The target is the head-tail connector protein of Pediococcus pentosaceus.

Target sequence: MTNYKLDDAKKEELVEMLRDSLRLPGDIDAKLLNMYVLSSVQYVLNSINDEQTFDAVVASDLFNFVVVDYATLLYSNRGGVNVPITDNIKSALLQLNSYGY

Starting nanobody, numbered sequentially along the chain: QVQLQESGGGLVQAGGSLRLSCAASGSGFDILAMGWYRQAPGKEREFVAGIDYDGSANYADSVKGRFTISRDNAKNTVYLQMNSLKPEDTAVYYCAVGVVETDDDGYIPLGQFDYWGQGTQVTVSS

The predicted pose of the binder on its target:
Amino acid sequence: MTNYKLDDAKKEELVEMLRDSLRLPGDIDAKLLNMYVLSSVQYVLNSINDEQTFDAVVASDLFNFVVVDYATLLYSNRGGVNVPITDNIKSALLQLNSYGY
Amino acid sequence: QVQLQESGGGLVQAGGSLRLSCAASGSGFDILAMGWYRQAPGKEREFVAGIDYDGSANYADSVKGRFTISRDNAKNTVYLQMNSLKPEDTAVYYCAVGVVETDDDGYIPLGQFDYWGQGTQVTVSS
């Protein structure tokens, strides 16, 4: 099983981007937003074929957008397991998989 | 690494009630989403109800007003109270959970994050 070290500053950045995307007040419980962000990061990184590219992927603006977009989708379908991705998210994942070629 | 224990299915007459339960066990995770899906013979598996960590619930239109989902976070258990059952509710009901790994030291484990039960039969006779 492969682990990836996600920098705390990056996680906080993604949480704030999600909060902004959902237009939530700043006093909403951060644990719930952390859970949606982490669920989305796990999904995105599991979709990347080459683990050697993870640092480049995680550093990219495209990664930030797709993580936040998928987390927003998960939040909109609260309680759903295996929520289908949109065409935009699918296209972004294909682009992320091109990193390091 | 996550184990699901389902219970509560069975045979019931139309208009009757059943309560399904599903307990999730394991370590090193938090459970974001818990829910129920069902599959009738010859049909695709369909969403029935789901509930997230803060208790926000969603329902398929076909069960709204008749089914109630709830969860007990201390026990990692989800419940489905099914009232006013109809023959068309006959299906195998599957518990499903979506987990996130606990991030105590900045590491995010990669691997399976959605888990499904083996299913429990609900049969509603006319």

All structures here are generated by a model, and the effects on binding are predicted from them rather than measured.

The first mutant pairs Y107Q with L110S in the nanobody's CDR3. Y107 rests against target N3 and K5, while L110 pairs backbones with target T2 and packs against T2, L45 and F54. Predicted binding is much weaker. No reliable pose emerges, perhaps because smaller, polar side chains give up too much packing.

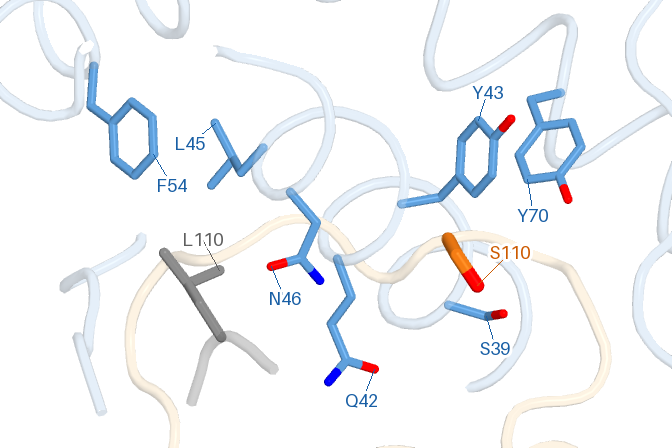
L110S laid onto the earlier design's pose near target L45, N46 and F54, with the old side chain gray, the new one orange and target residues blue. These views use one predicted model apiece and draw its polar contacts as dashes; the description keeps to bonds found in a majority of the models.

I108L alters a CDR3 residue that pairs backbones with target Y4 and nestles among L6, L38, V41 and Q42. Predicted affinity is essentially unchanged. Leucine keeps the same contacts, suggesting that this greasy patch accepts either shape. The working design keeps isoleucine.

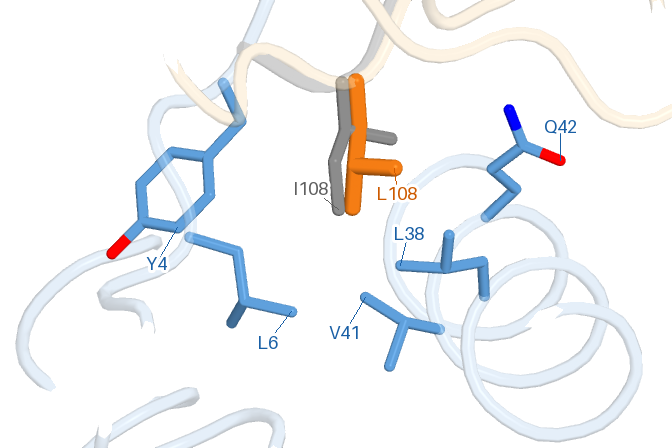
I108L among target Y4, L6, L38, V41 and Q42.

G98L and G106N add side chains to CDR3, where G98 only grazes target V81 and G106 pairs backbones with target L6. This mutant is a better predicted binder and becomes the working design. L98 packs against target V81. N106 keeps the backbone pairing, leans on target L6 and K11, and adds hydrogen bonds to D8, K11 and the L6 backbone. Each side chain seems to suit its surroundings, one nonpolar and one polar, though their contributions cannot be separated.

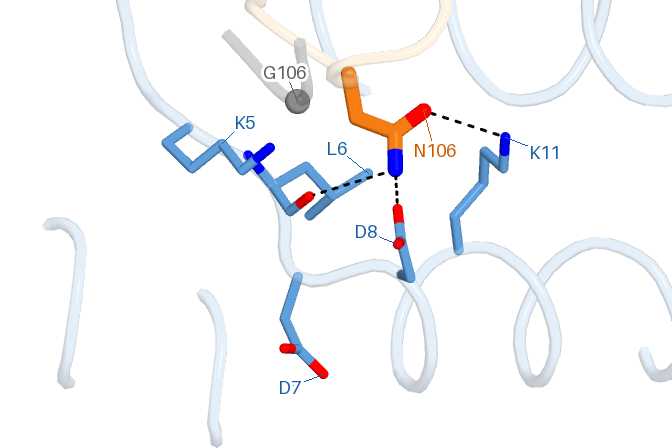
G106N beside target L6, D8 and K11.

Next come Y53F in CDR2 and G111A in CDR3. Y53 hydrogen-bonds to target K31 and lies against K31 and M35, and the G111 backbone bonds to target N46. The predicted effect is negative. Phenylalanine preserves the packing but has no hydroxyl for the hydrogen bond, while alanine only brushes target Q42 and N46. Either lost bond could be responsible.

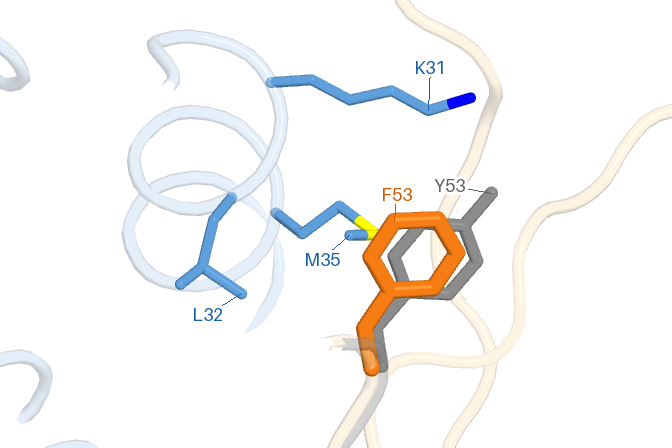
Y53F beside target K31, L32 and M35.

V100D puts a charge in CDR3 where valine packs against target M35 and S39. Predicted affinity decreases. Aspartate still touches M35 but loses S39, and a carboxylate is probably costly to bury against methionine.

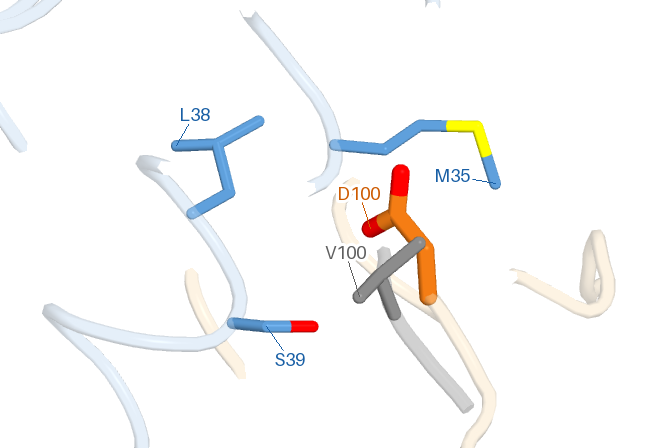
V100D near target M35, L38 and S39.

P109V replaces a CDR3 proline that sits against target Q42. Predicted binding is stronger, and the replacement joins the working design. The V109 backbone bonds to target N46 and nanobody I108 gains packing on target Y4, although backbone bonds to target T2 and K5 disappear. Removing proline's rigid ring may let the loop settle more comfortably.

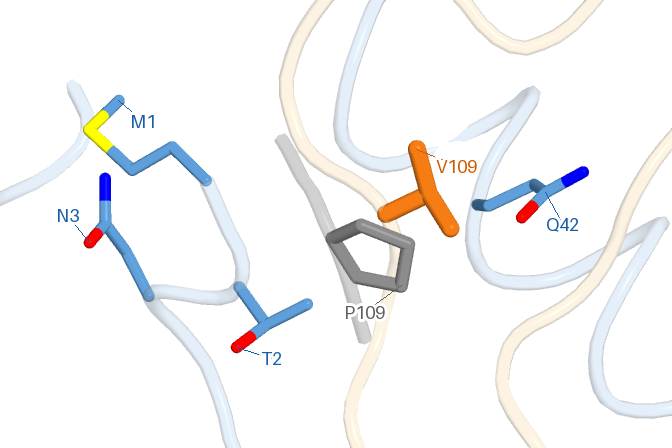
P109V with target T2, N3 and Q42.

In CDR2, G50N and S56N replace a glycine that skims target R78 and G79 and a serine that packs against R78 and hydrogen-bonds to it. The result is a poorer predicted binder. N50 makes only glancing contacts, N56 keeps the packing without the bond, and nanobody N58 loses its bond to the target R78 backbone. The bulkier side chains may disturb the fit around this target loop.

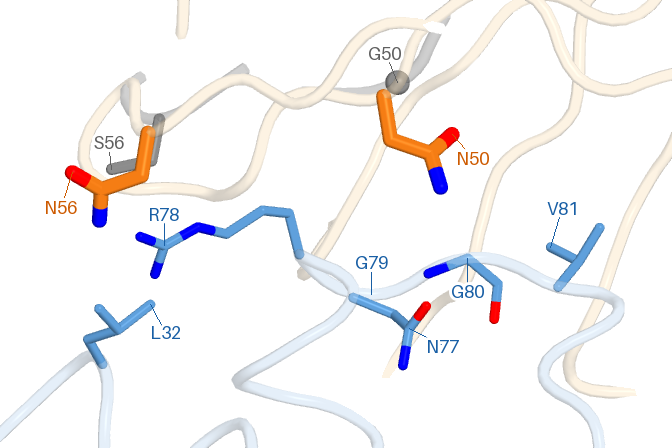
G50N and S56N near target L32 and the N77–V81 loop.

L32Y changes a CDR1 leucine lying against target M35 and Y36, and G111K changes the CDR3 glycine whose backbone bonds to target N46. Predicted affinity decreases sharply. The model finds no convincing pose, so crowding by either larger side chain is only a possible explanation.

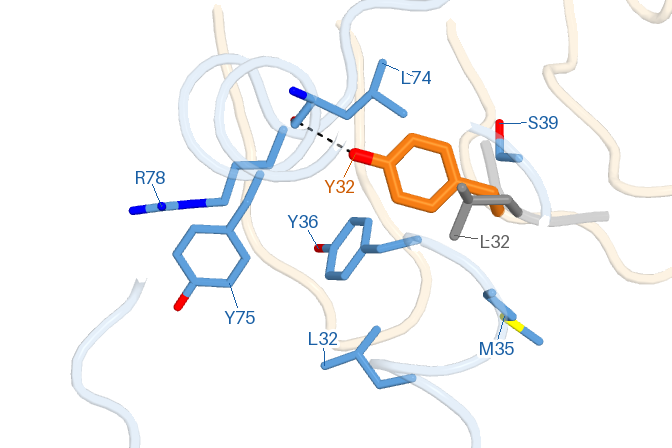
Nanobody L32Y near target L32, M35 and Y36.

L110E changes the CDR3 leucine, which in the working design packs against target N3 and F54. Predicted binding is weaker. Glutamate bonds to the target T2 backbone but sits near target E51, and nanobody N106 loses its hold on target L6. Charge repulsion and lost hydrophobic packing probably outweigh the new bond.

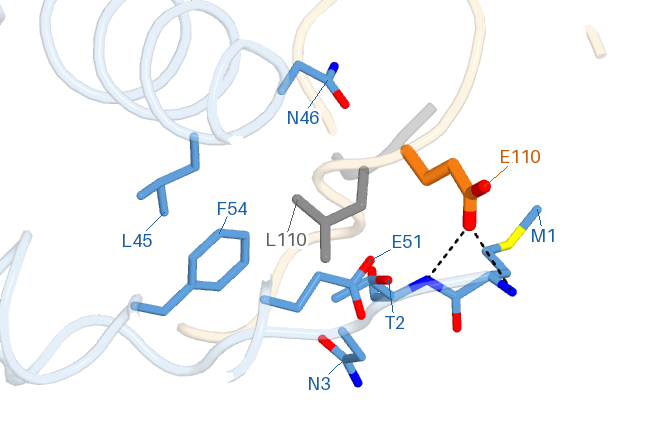
L110E near target T2, N3, E51 and F54.

N58Y and V100M enlarge a CDR2 residue bonded to the target R78 backbone and the CDR3 valine resting on target M35 and S39. The predicted effect is strongly negative. Without a dependable pose, it is unclear which site objects, though either might lack room.

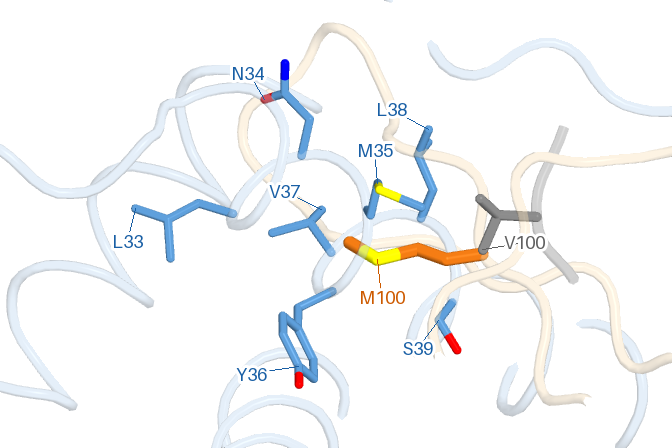
V100M laid onto the earlier design's pose near target M35, L38 and S39.

Another mutant combines N58S with V99L. N58 bonds to the target R78 backbone, and the backbone of V99, in CDR3, bonds to target Q42. It is a far poorer predicted binder. Serine retains the R78 bond, but leucine hardly reaches Q42, and the backbone bond from nanobody V109 switches from target N46 to Q42. CDR3 may have shifted, though these modest changes do not fully explain so large a drop.

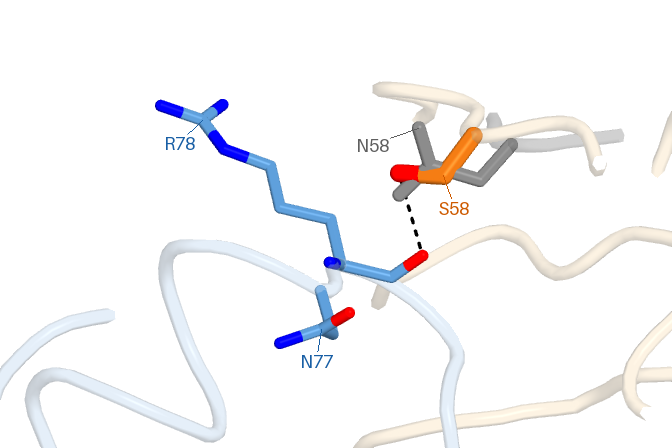
N58S beside target N77 and R78.

Y53D and N58H both fall in CDR2, where Y53 covers target K31 and M35 and N58 bonds to the target R78 backbone. Predicted binding is much weaker. No trustworthy pose is found. Losing the aromatic ring beside M35 could matter, but so could introducing histidine.

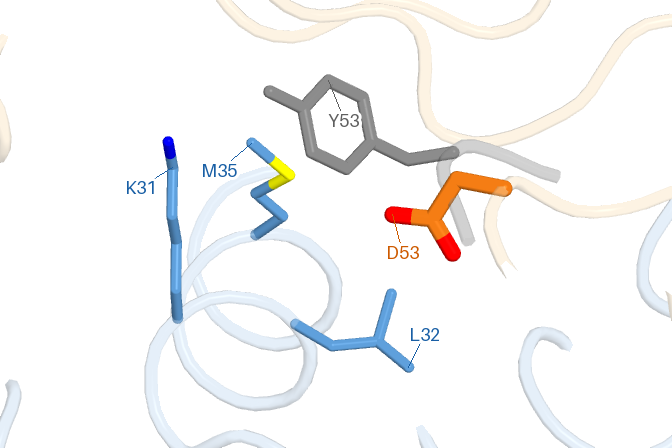
Y53D near target K31, L32 and M35.

L98I rearranges the CDR3 side chain that packs against target V81. Predicted affinity decreases. Isoleucine touches the same residue, so the contacts offer no explanation, though branching closer to the backbone may fit less well.

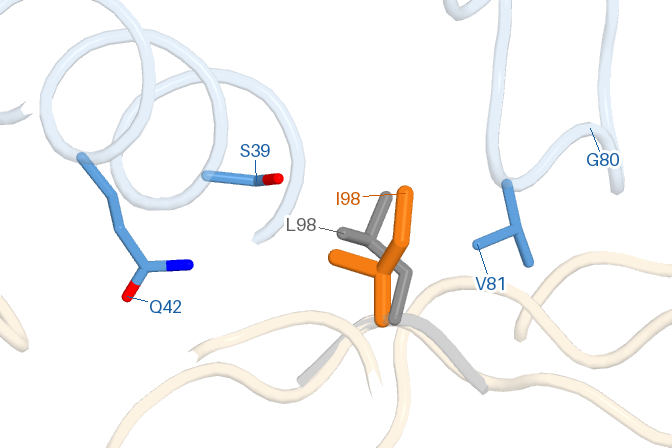
L98I near target Q42, G80 and V81.

Y107W enlarges the CDR3 ring resting on target K5. The predicted effect is strongly negative. The mutant has no credible pose, and since this replacement comes alone, tryptophan's size or shape is the likely obstacle.

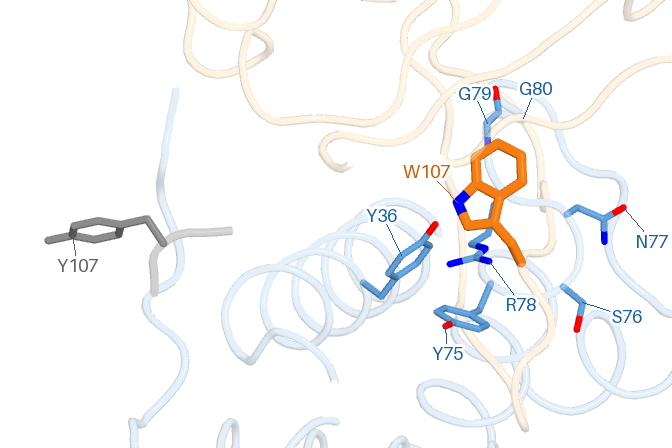
Y107W laid onto the earlier design's pose, with target Y36 and Y75–G80.

G50N returns alongside V100T. G50 lightly touches target R78 and G79, and V100 packs against target M35 and S39. Predicted binding is far weaker. Threonine keeps valine's contacts and N50 bonds to the target N77 backbone, but nanobody S56 and N58 lose their bonds to target R78, and nanobody Y37 loses its bond to target N82. The same bonds vanish in the earlier G50N mutant, which casts suspicion on that replacement, although threonine's polarity may also hurt.

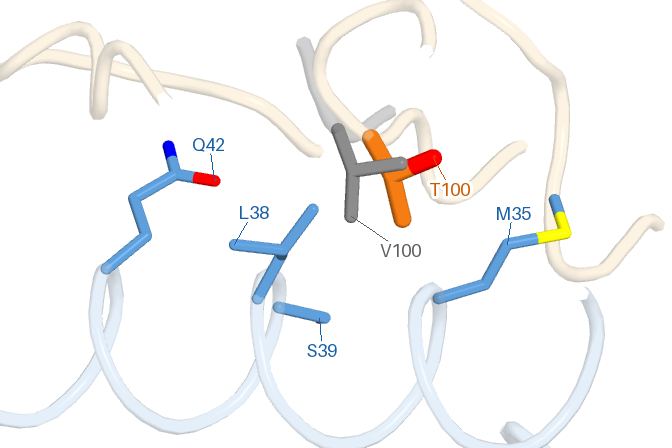
V100T near target M35, L38, S39 and Q42.

D52Q and N106D alter charges in CDR2 and CDR3. D52 bonds to target Y36 and packs against R78, while N106 engages target L6, D8 and K11. Predicted affinity decreases steeply. Q52 keeps its partners, but nanobody S56 and N58 lose their bonds to target R78, and D106 gives up its network and merely grazes target K5. Repulsion from target D8 and the loss of a negative charge near R78 are both plausible causes.

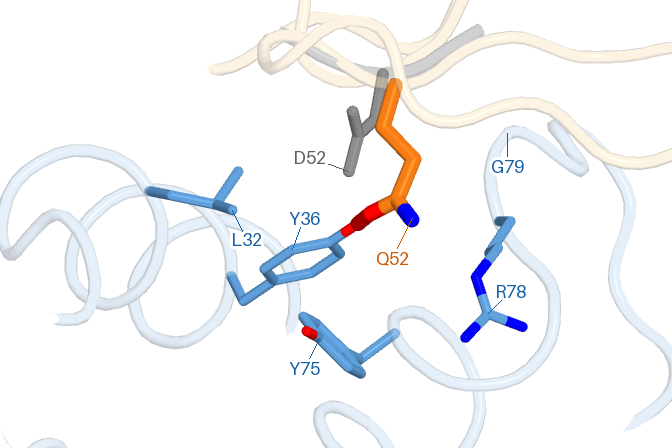
D52Q near target Y36, R78 and G79.

F113L shrinks a CDR3 side chain lying across target Q42, Y43 and N46. This is a poorer predicted binder. Leucine keeps Q42 and Y43 but loses N46, and the backbone bonds of nanobody V99 and V109 are disturbed. The broad ring probably helps seat the loop on this helix.

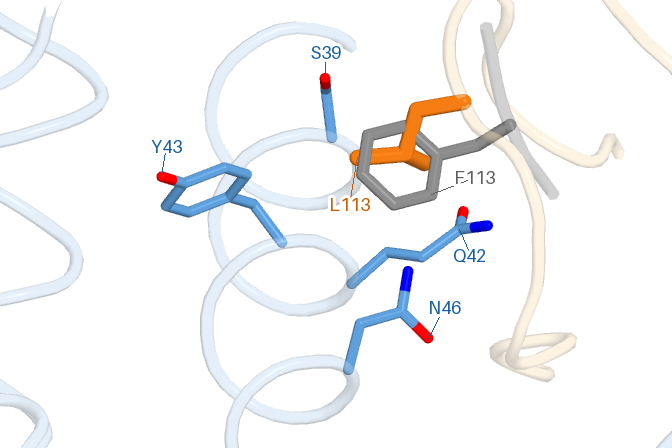
F113L beside target Q42, Y43 and N46.

The best design overall carries G98L, G106N and P109V. Its predicted binding is much stronger than that of the starting nanobody, with moderate confidence in the modelled interface.

Final sequence: QVQLQESGGGLVQAGGSLRLSCAASGSGFDILAMGWYRQAPGKEREFVAGIDYDGSANYADSVKGRFTISRDNAKNTVYLQMNSLKPEDTAVYYCAVLVVETDDDNYIVLGQFDYWGQGTQVTVSS

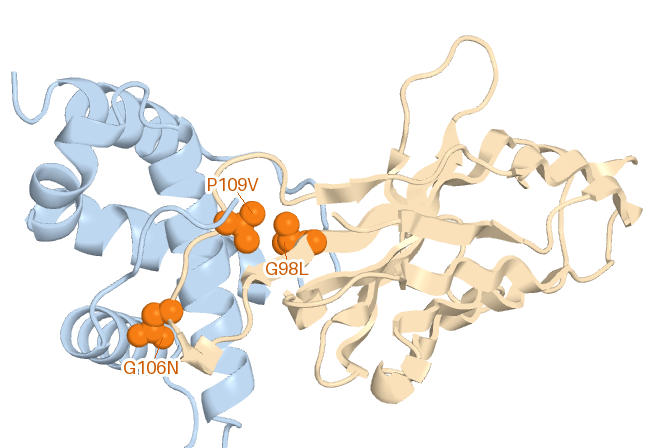
The final complex, with the target pale blue, the nanobody pale orange and side chains that differ from the start as orange spheres.

For this target, the predictions favor a CDR3 that pairs backbones with target Y4 and L6 and lies across the helix bearing Q42 and N46. On the nanobody, they favor leucine at 98 against target V81, valine at 100 against M35, and asparagine at 106 beside D8 and K11. Further along that loop, they favor tyrosine at 107, isoleucine or leucine at 108, valine over proline at 109, leucine at 110 and phenylalanine at 113.

With less certainty, because the evidence comes from paired replacements, they favor keeping nanobody L32 and Y53 against target M35, D52, S56 and N58 around target R78, V99 beside target Q42, and glycines at nanobody positions 50 and 111. They argue against negative charge at nanobody positions 100 and 110, tryptophan at 107, isoleucine at 98, and probably any replacement that disrupts the hydrogen bonds to target R78.